Side-chain changes in a minibinder designed against a Hydnum rufescens DRBM domain-containing protein

The target was the DRBM domain-containing protein of Hydnum rufescens UP504.

Target sequence: MSSSSTPSPAVVAARSHTRLLNNVLQSNRQDLGWKEELVEVSHKPQSIYWNVTAVVDGDPMGSGSAPKLRVAKDRAARETLILLGKIEE

Starting binder, the initial template: MREELERELRELKREVARELAAHRAAGRMTSRVRVTARLYVRHNPPIEGMSIEDLEWSVALWRTLLKILRQ

Structure prediction before any mutation:
Amino acid sequence: MSSSSTPSPAVVAARSHTRLLNNVLQSNRQDLGWKEELVEVSHKPQSIYWNVTAVVDGDPMGSGSAPKLRVAKDRAARETLILLGKIEE
Amino acid sequence: MREELERELRELKREVARELAAHRAAGRMTSRVRVTARLYVRHNPPIEGMSIEDLEWSVALWRTLLKILRQ
């Protein structure tokens, strides 16, 4: 059982970029929002996916796309963390 | 209103392209710059099909990209 309560940014990112992004922004007292768009491919009715953009203090940042919302949000969070200089590609 | 947004978006696109070229020429293709370059390509639909709301969103995004490149 680990006695450490402060996992590194790399460890947090490996588990969830959305969680890391939220933690980073909270520590900076910055606001985190999301623009979530559901897209349907017109001639493939079961081909539905999400486009998500993270919004930091009202500014659009990274984005991601995936069939599941949680995955799209995680991809947007990863891209945002890179743009903020918190992680590398 | 629409005309002003379109003009601003075109100018922002030119400015972002100029900054990206400068970073590339200087060998400064960091993770931040490379991701910005992908966003530049990804978020560049033709202006004529965009609603006012889409234009406002795009302007906000391109302003963000420019800020990132000028840090």
């Amino acid at each position: 059982m680990s006695s450490s309560s402060t996992p590194s940014p790399a460890v947090v990112a490996a588990r969830s970029h959305t969680r890391l992004l939220n933690n980073v922004l909270q520590s900076n007292r910055q606001d985190l929002g999301w623009k979530e768009e559901l897209v349907e491919v017109s001639h493939k009715p079961q081909s539905i996916y999400w486009n998500v953009t993270a919004v930091v203090d009202g500014d659009p940042m990274g984005s991601g796309s995936a069939p599941k919302l949680r995955v799209a949000k995680d991809r947007a969070a990863r891209e945002t963390l890179i743009l903020l200089g918190k992680i590398e590609e | 209103m629409r005309e002003e947004l379109e003009r601003e978006l075109r100018e922002l696109k030119r400015e972002v392209a100029r900054e990206l070229a400068a970073h590339r020429a200087a060998g400064r293709m960091t993770s931040r710059v490379r991701v910005t370059a992908r966003l530049y390509v990804r978020h560049n639909p033709p202006i004529e099909g965009m609603s006012i709301e889409d234009l406002e969103w795009s302007v906000a995004l391109w302003r963000t990209l420019l800020k990132i490149l000028r840090q």

All structures and binding effects were computed, and none was measured.

Design 1 introduced S31A/V35E into the binder's second helix. S31 had hydrogen-bonded to target E88 and the E89 backbone, while V35 had packed against target E79, I82, L83 and E89. The bottom line was far poorer predicted binding, and no reliable complex emerged. Alanine lacks serine's hydroxyl, and E35 probably forced a negative charge onto a hydrophobic patch already bordered by acids.

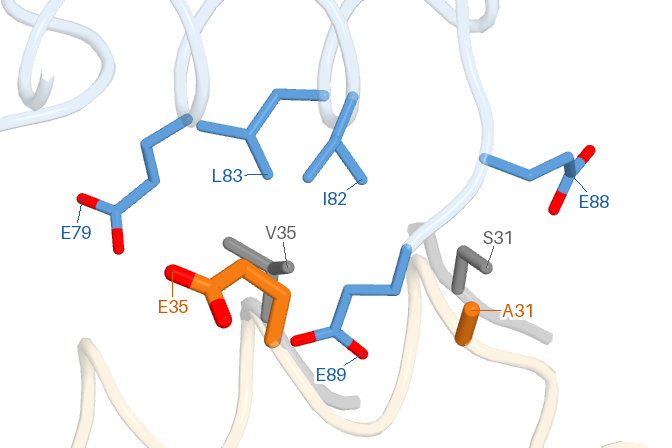
S31A/V35E overlaid on the template's pose near target E79, I82, L83, E88 and E89, with old side chains gray, new ones orange and target residues blue. Each close-up shows one of several predicted models, with close polar atoms joined by dashes; the text counts only contacts that most of the models share.

Design 2 carried R32I/A60G. R32, in helix 2, had touched target L83 and G85 and hydrogen-bonded to the L83 backbone; A60, in helix 3, had rested on target P60. The predicted affinity trailed the template's by a wide margin. I32 still met L83 but could not donate the hydrogen bond, G60 only grazed P60, and binder T64 lost its bond to the P60 backbone. Glycine may also have loosened the helix.

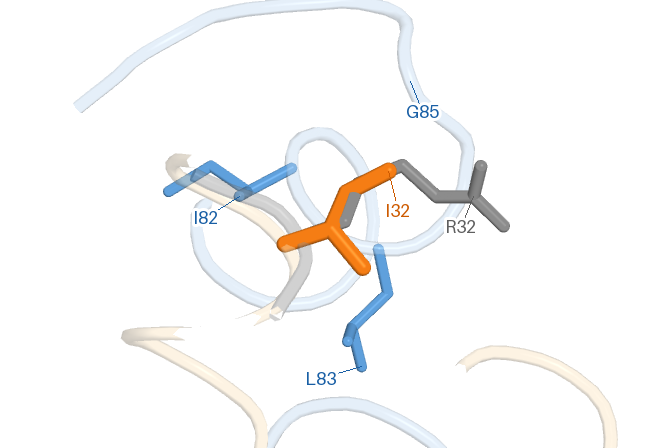
R32I beside target I82, L83 and G85.

Design 3 combined S31V with W57F. S31 had bonded to the target's acidic tail, and W57, in helix 3, had lain across target K35, T53, V55 and P60. Against the template, predicted binding came out much worse. The complex could not be modelled with confidence. Valine removed a hydroxyl and phenylalanine shrank the ring, but this pair alone could not show which mattered.

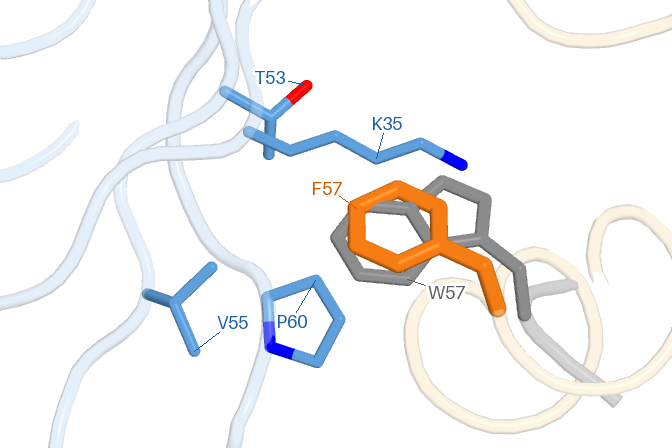
W57F with target K35, T53, V55 and P60.

Design 4 made two helix 2 changes, R32D/L39I. R32 had bonded to the backbone of target L83, and L39 had packed on target E79 and L83. The net result was a steep fall in predicted binding, without a dependable pose. Aspartate cannot donate to a backbone carbonyl and may have been repelled by this acidic region, while the β-branched isoleucine may have suited the helix less well.

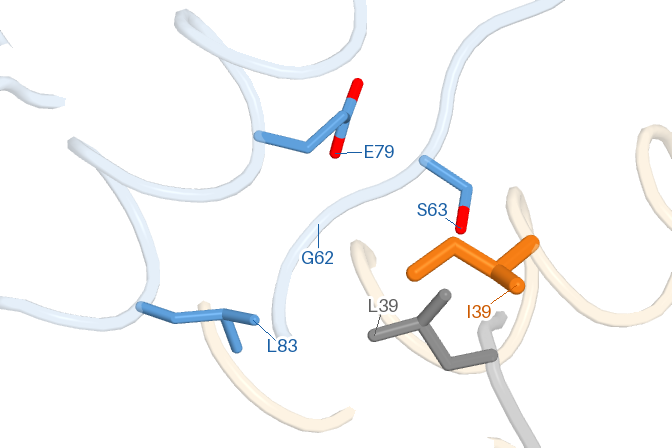
L39I near target G62, S63, E79 and L83.

Design 5 introduced W57D/T64K in helix 3. W57 had covered the target's strand surface around T53 and V55, and T64 had hydrogen-bonded to the backbone of target P60. The expected affinity fell far short of the template's, and the binder's placement was uncertain. A short, charged aspartate was probably a poor substitute for an aromatic ring, although the longer lysine could also have interfered.

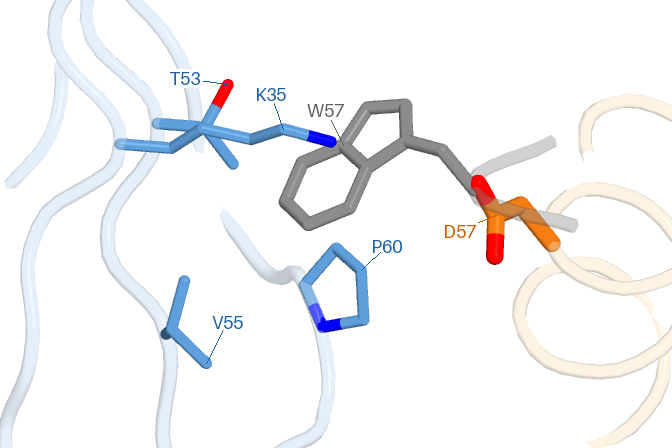
W57D facing target K35, T53, V55 and P60.

Design 6 carried R42Y/I68L. R42, in helix 2, had formed a salt bridge with target E79 and a hydrogen bond to target S63; I68, in helix 3, had touched target L83. Predicted binding was about equivalent, and the template was retained. Y42 found no lasting partner, and binder H43 and L39 lost contacts, but L68 stayed on L83. New packing of binder L61 on target M61, and of binder T64 on target D59 and M61, may have compensated.

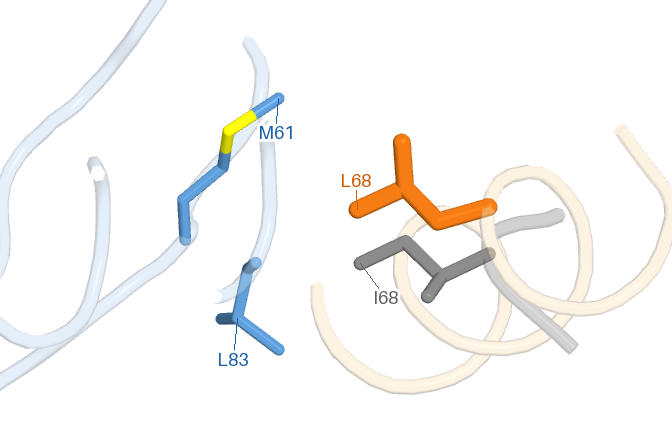
I68L beside target M61 and L83.

Design 7 paired S31G with K67N. S31 had bonded to target E88 and E89, whereas K67, in helix 3, had only brushed target D59. Overall, predicted binding was far poorer. G31 hardly reached I82 and E89, N67 had no persistent partner, and binder V35 and L39 lost packing. Removing the serine side chain probably loosened helix 2, though losing a positive charge near D59 may have contributed.

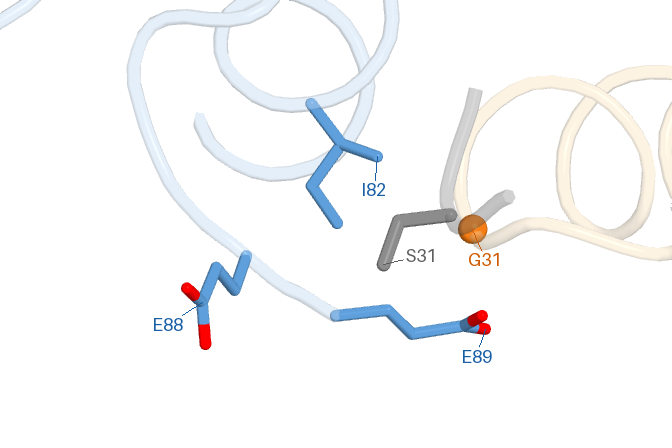
S31G with target I82, E88 and E89.

Design 8 introduced V35A/R38I in helix 2. V35 had sat against target I82, L83 and the flanking glutamates, and R38 had formed a salt bridge with target E89. The computed affinity lagged far behind the template's, and no convincing pose was found. The pair presumably weakened both hydrophobic packing and charge complementarity on the same face of the helix.

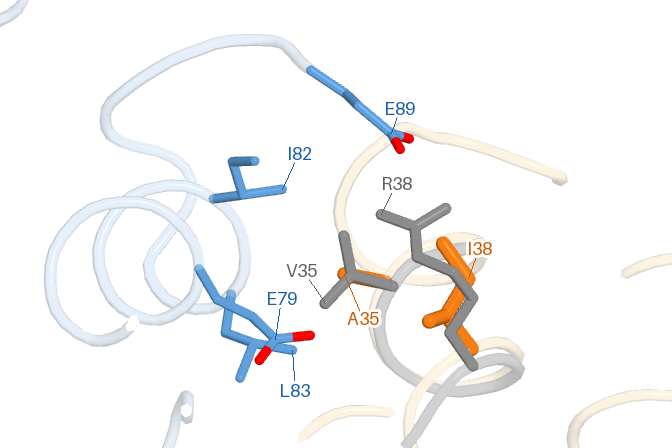
V35A/R38I near target E79, I82, L83 and E89.

Design 9 combined S31A with V35A, replacing the hydroxyl that bonded to target E88 and E89 and the valine lying on target I82 and L83. Relative to the template, predicted binding was worse. A31 touched E88 and E89 without hydrogen bonds, and A35 kept I82 and L83 but no longer reached E79 or E89. This design differed from design 1 only at position 35 and suffered less, suggesting that a smaller nonpolar residue was easier to accommodate there than an acid.

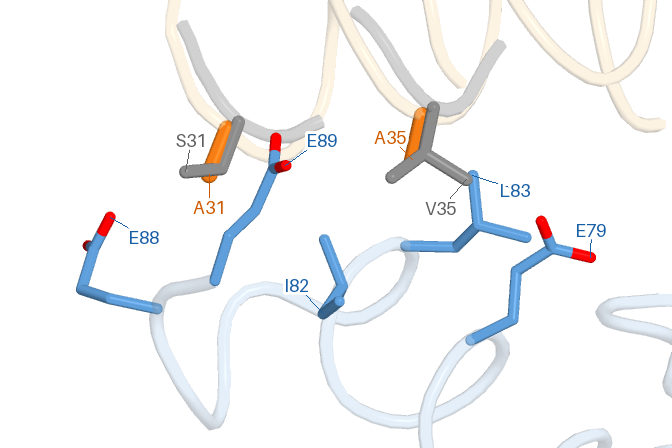
S31A/V35A with target E79, I82, L83, E88 and E89.

Design 10 carried L39V/I68M. Both original residues had packed on target L83, and L39 also on target E79. The upshot was poorer predicted binding. V39 scarcely touched E79, M68 moved onto target M61, and binder H43, in the loop after helix 2, lost its hydrogen bond to target S63. Withdrawing both side chains from L83 may have left that hydrophobic residue less well covered.

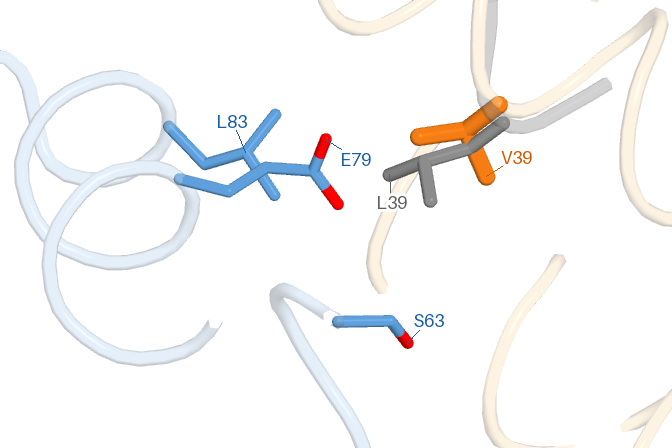
L39V near target S63, E79 and L83.

Design 11 introduced R34F/K67E. R34, in helix 2, had formed a salt bridge with target E89, and K67 had lain just within reach of target D59. The predicted affinity was far below the template's. Neither new residue held a contact, binder V35 and L39 lost packing, and binder R38 paired with target E79, close to the like-charged target R78. Both changes made the binder less positive near acidic residues, a plausible cause of the decline.

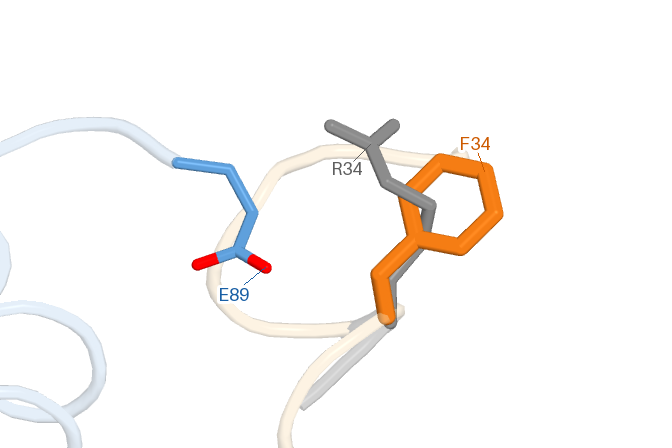
R34F beside target E89.

Design 12 carried S31M/R38K. Both original residues had engaged target E89, S31 through a backbone hydrogen bond and R38 through a salt bridge. Compared with the template, the design was predicted to bind much worse. M31 packed on I82 and E89 without hydrogen bonds, K38 paired with E79 instead, and binder R34 and V35 let go of E89. Nonpolar bulk and a conserved charge apparently could not replace the original grip on the tail.

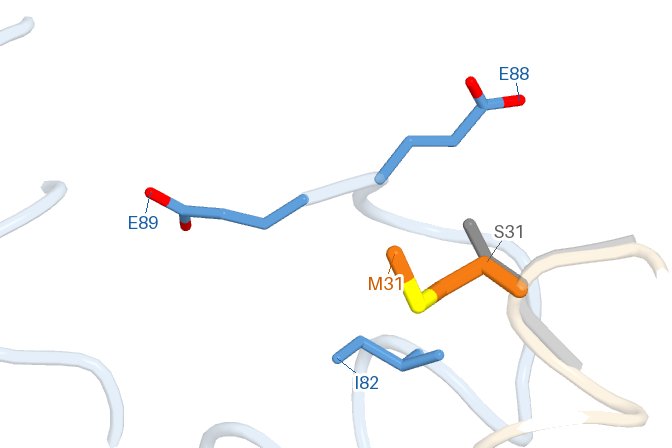
S31M with target I82, E88 and E89.

Design 13 introduced R38N/L39A, altering the arginine paired with target E89 and the leucine against target E79 and L83. The bottom line was a large loss of predicted binding. N38 had no stable partner, A39 only skimmed E79, and binder R42 lost its side-chain hydrogen bond to target S63. The shorter, neutral residues probably could not span the gap to the target.

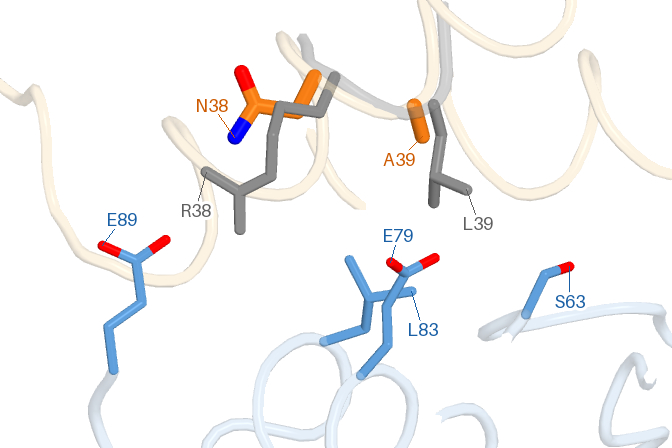
R38N/L39A near target S63, E79, L83 and E89.

Design 14 carried W57F/L61R in helix 3. W57 had packed on target K35, T53, V55 and P60, and L61 on P60. The predicted affinity exceeded the template's, and this design became the new template. F57 kept the same partners, while R61 stayed on P60 and added a hydrogen bond to T53, a plausible source of the gain. Binder T64 traded its backbone bond for packing on target D59, and binder L39 loosened from E79 and L83. Phenylalanine was thus acceptable here, which cast suspicion on S31V in design 3.

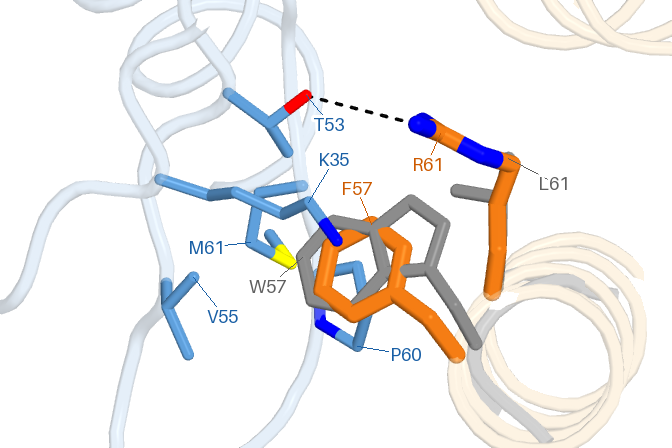
W57F/L61R with target K35, T53, V55, P60 and M61.

Design 15 added L39I/F57M to this template. L39 had only lightly touched target M61, S63, E79 and L83, while F57 had covered target K35, T53, V55 and P60. Predicted binding proved far worse. I39 packed on E79 and L83, but M57 held only P60, binder R42 and H43 lost hydrogen bonds to S63, and binder T64 left D59. A flexible methionine probably covered the strands less well than a flat ring, though I39 may also have displaced its neighbours.

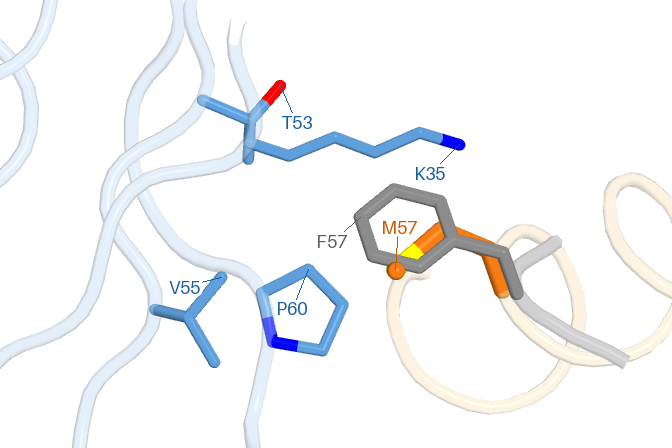
F57M facing target K35, T53, V55 and P60.

Design 16 introduced T36V/W62F. T36, in helix 2, had just grazed target L83, and W62, in helix 3, had made no sustained target contact. The net result was improved predicted binding, so both changes entered the template. V36 likewise only grazed L83, F62 still had no target partner, and binder V35 lost its contact with E89. The contacts did not explain the gain; better packing within the binder was one possibility.

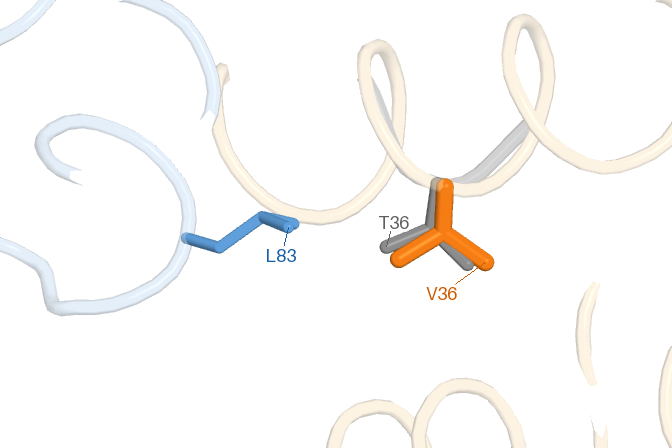
T36V beside target L83.

Design 17 carried R61I/T64V. R61 had hydrogen-bonded to target T53 and packed on target P60, and T64 had rested against target D59. The expected affinity trailed the template's greatly, and no trustworthy complex was obtained. Isoleucine could not bond to T53, and valine removed a hydroxyl beside an acid, so this edge of the interface probably preferred polar groups.

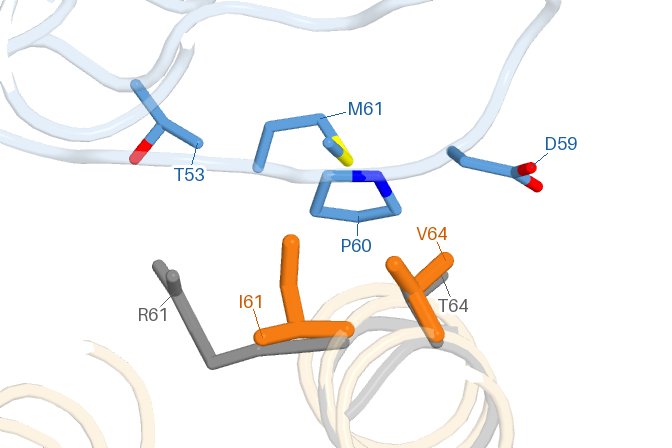
R61I/T64V overlaid on the template's pose near target T53, D59, P60 and M61.

The best design overall was design 16, which carried T36V/W57F/L61R/W62F. It had a confidently modelled interface and was predicted to bind far better than the starting binder.

Final binder sequence: MREELERELRELKREVARELAAHRAAGRMTSRVRVVARLYVRHNPPIEGMSIEDLEFSVARFRTLLKILRQ

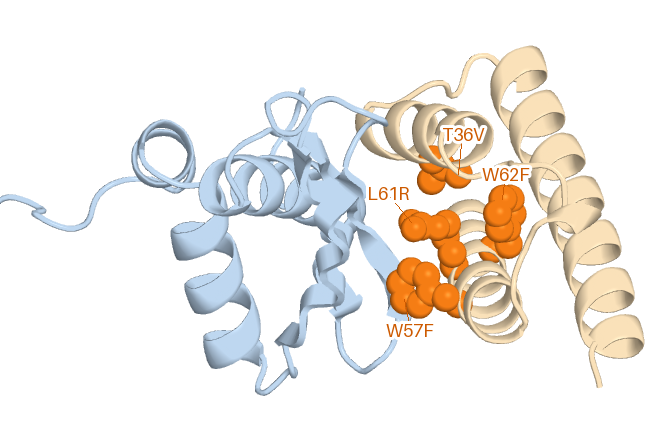
The final complex, with the target pale blue, the binder pale orange and side chains differing from the start shown as orange spheres.

Because changes came in pairs, individual contributions remained largely inferred. Against the target's helix and acidic tail, the predictions favored a small hydrogen-bonding serine at binder position 31 for E88 and E89, a compact hydrophobic valine at 35 for I82 and L83, and arginines at 32, beside L83, and 38, paired with E89. Binder R42 and H43 bonded to target S63, although R42 was replaceable alongside I68L. Leucine remained the preference at 39 despite its light contacts.

Against the target's strands, the predictions favored an aromatic ring at binder position 57 over K35, T53, V55 and P60, alanine at 60 against P60, and arginine at 61 reaching T53. They also favored threonine at 64 and lysine at 67 beside D59, with which the lysine formed a salt bridge in the final design, and isoleucine or leucine at 68 near L83. Binder V36 and F62 were favored together without an evident interface role. The changes to avoid, by these predictions, were adding acids or removing arginines near the acidic tail, losing the hydroxyl at 31, shrinking 35 or 39, giving up the ring at 57, and making both 61 and 64 nonpolar.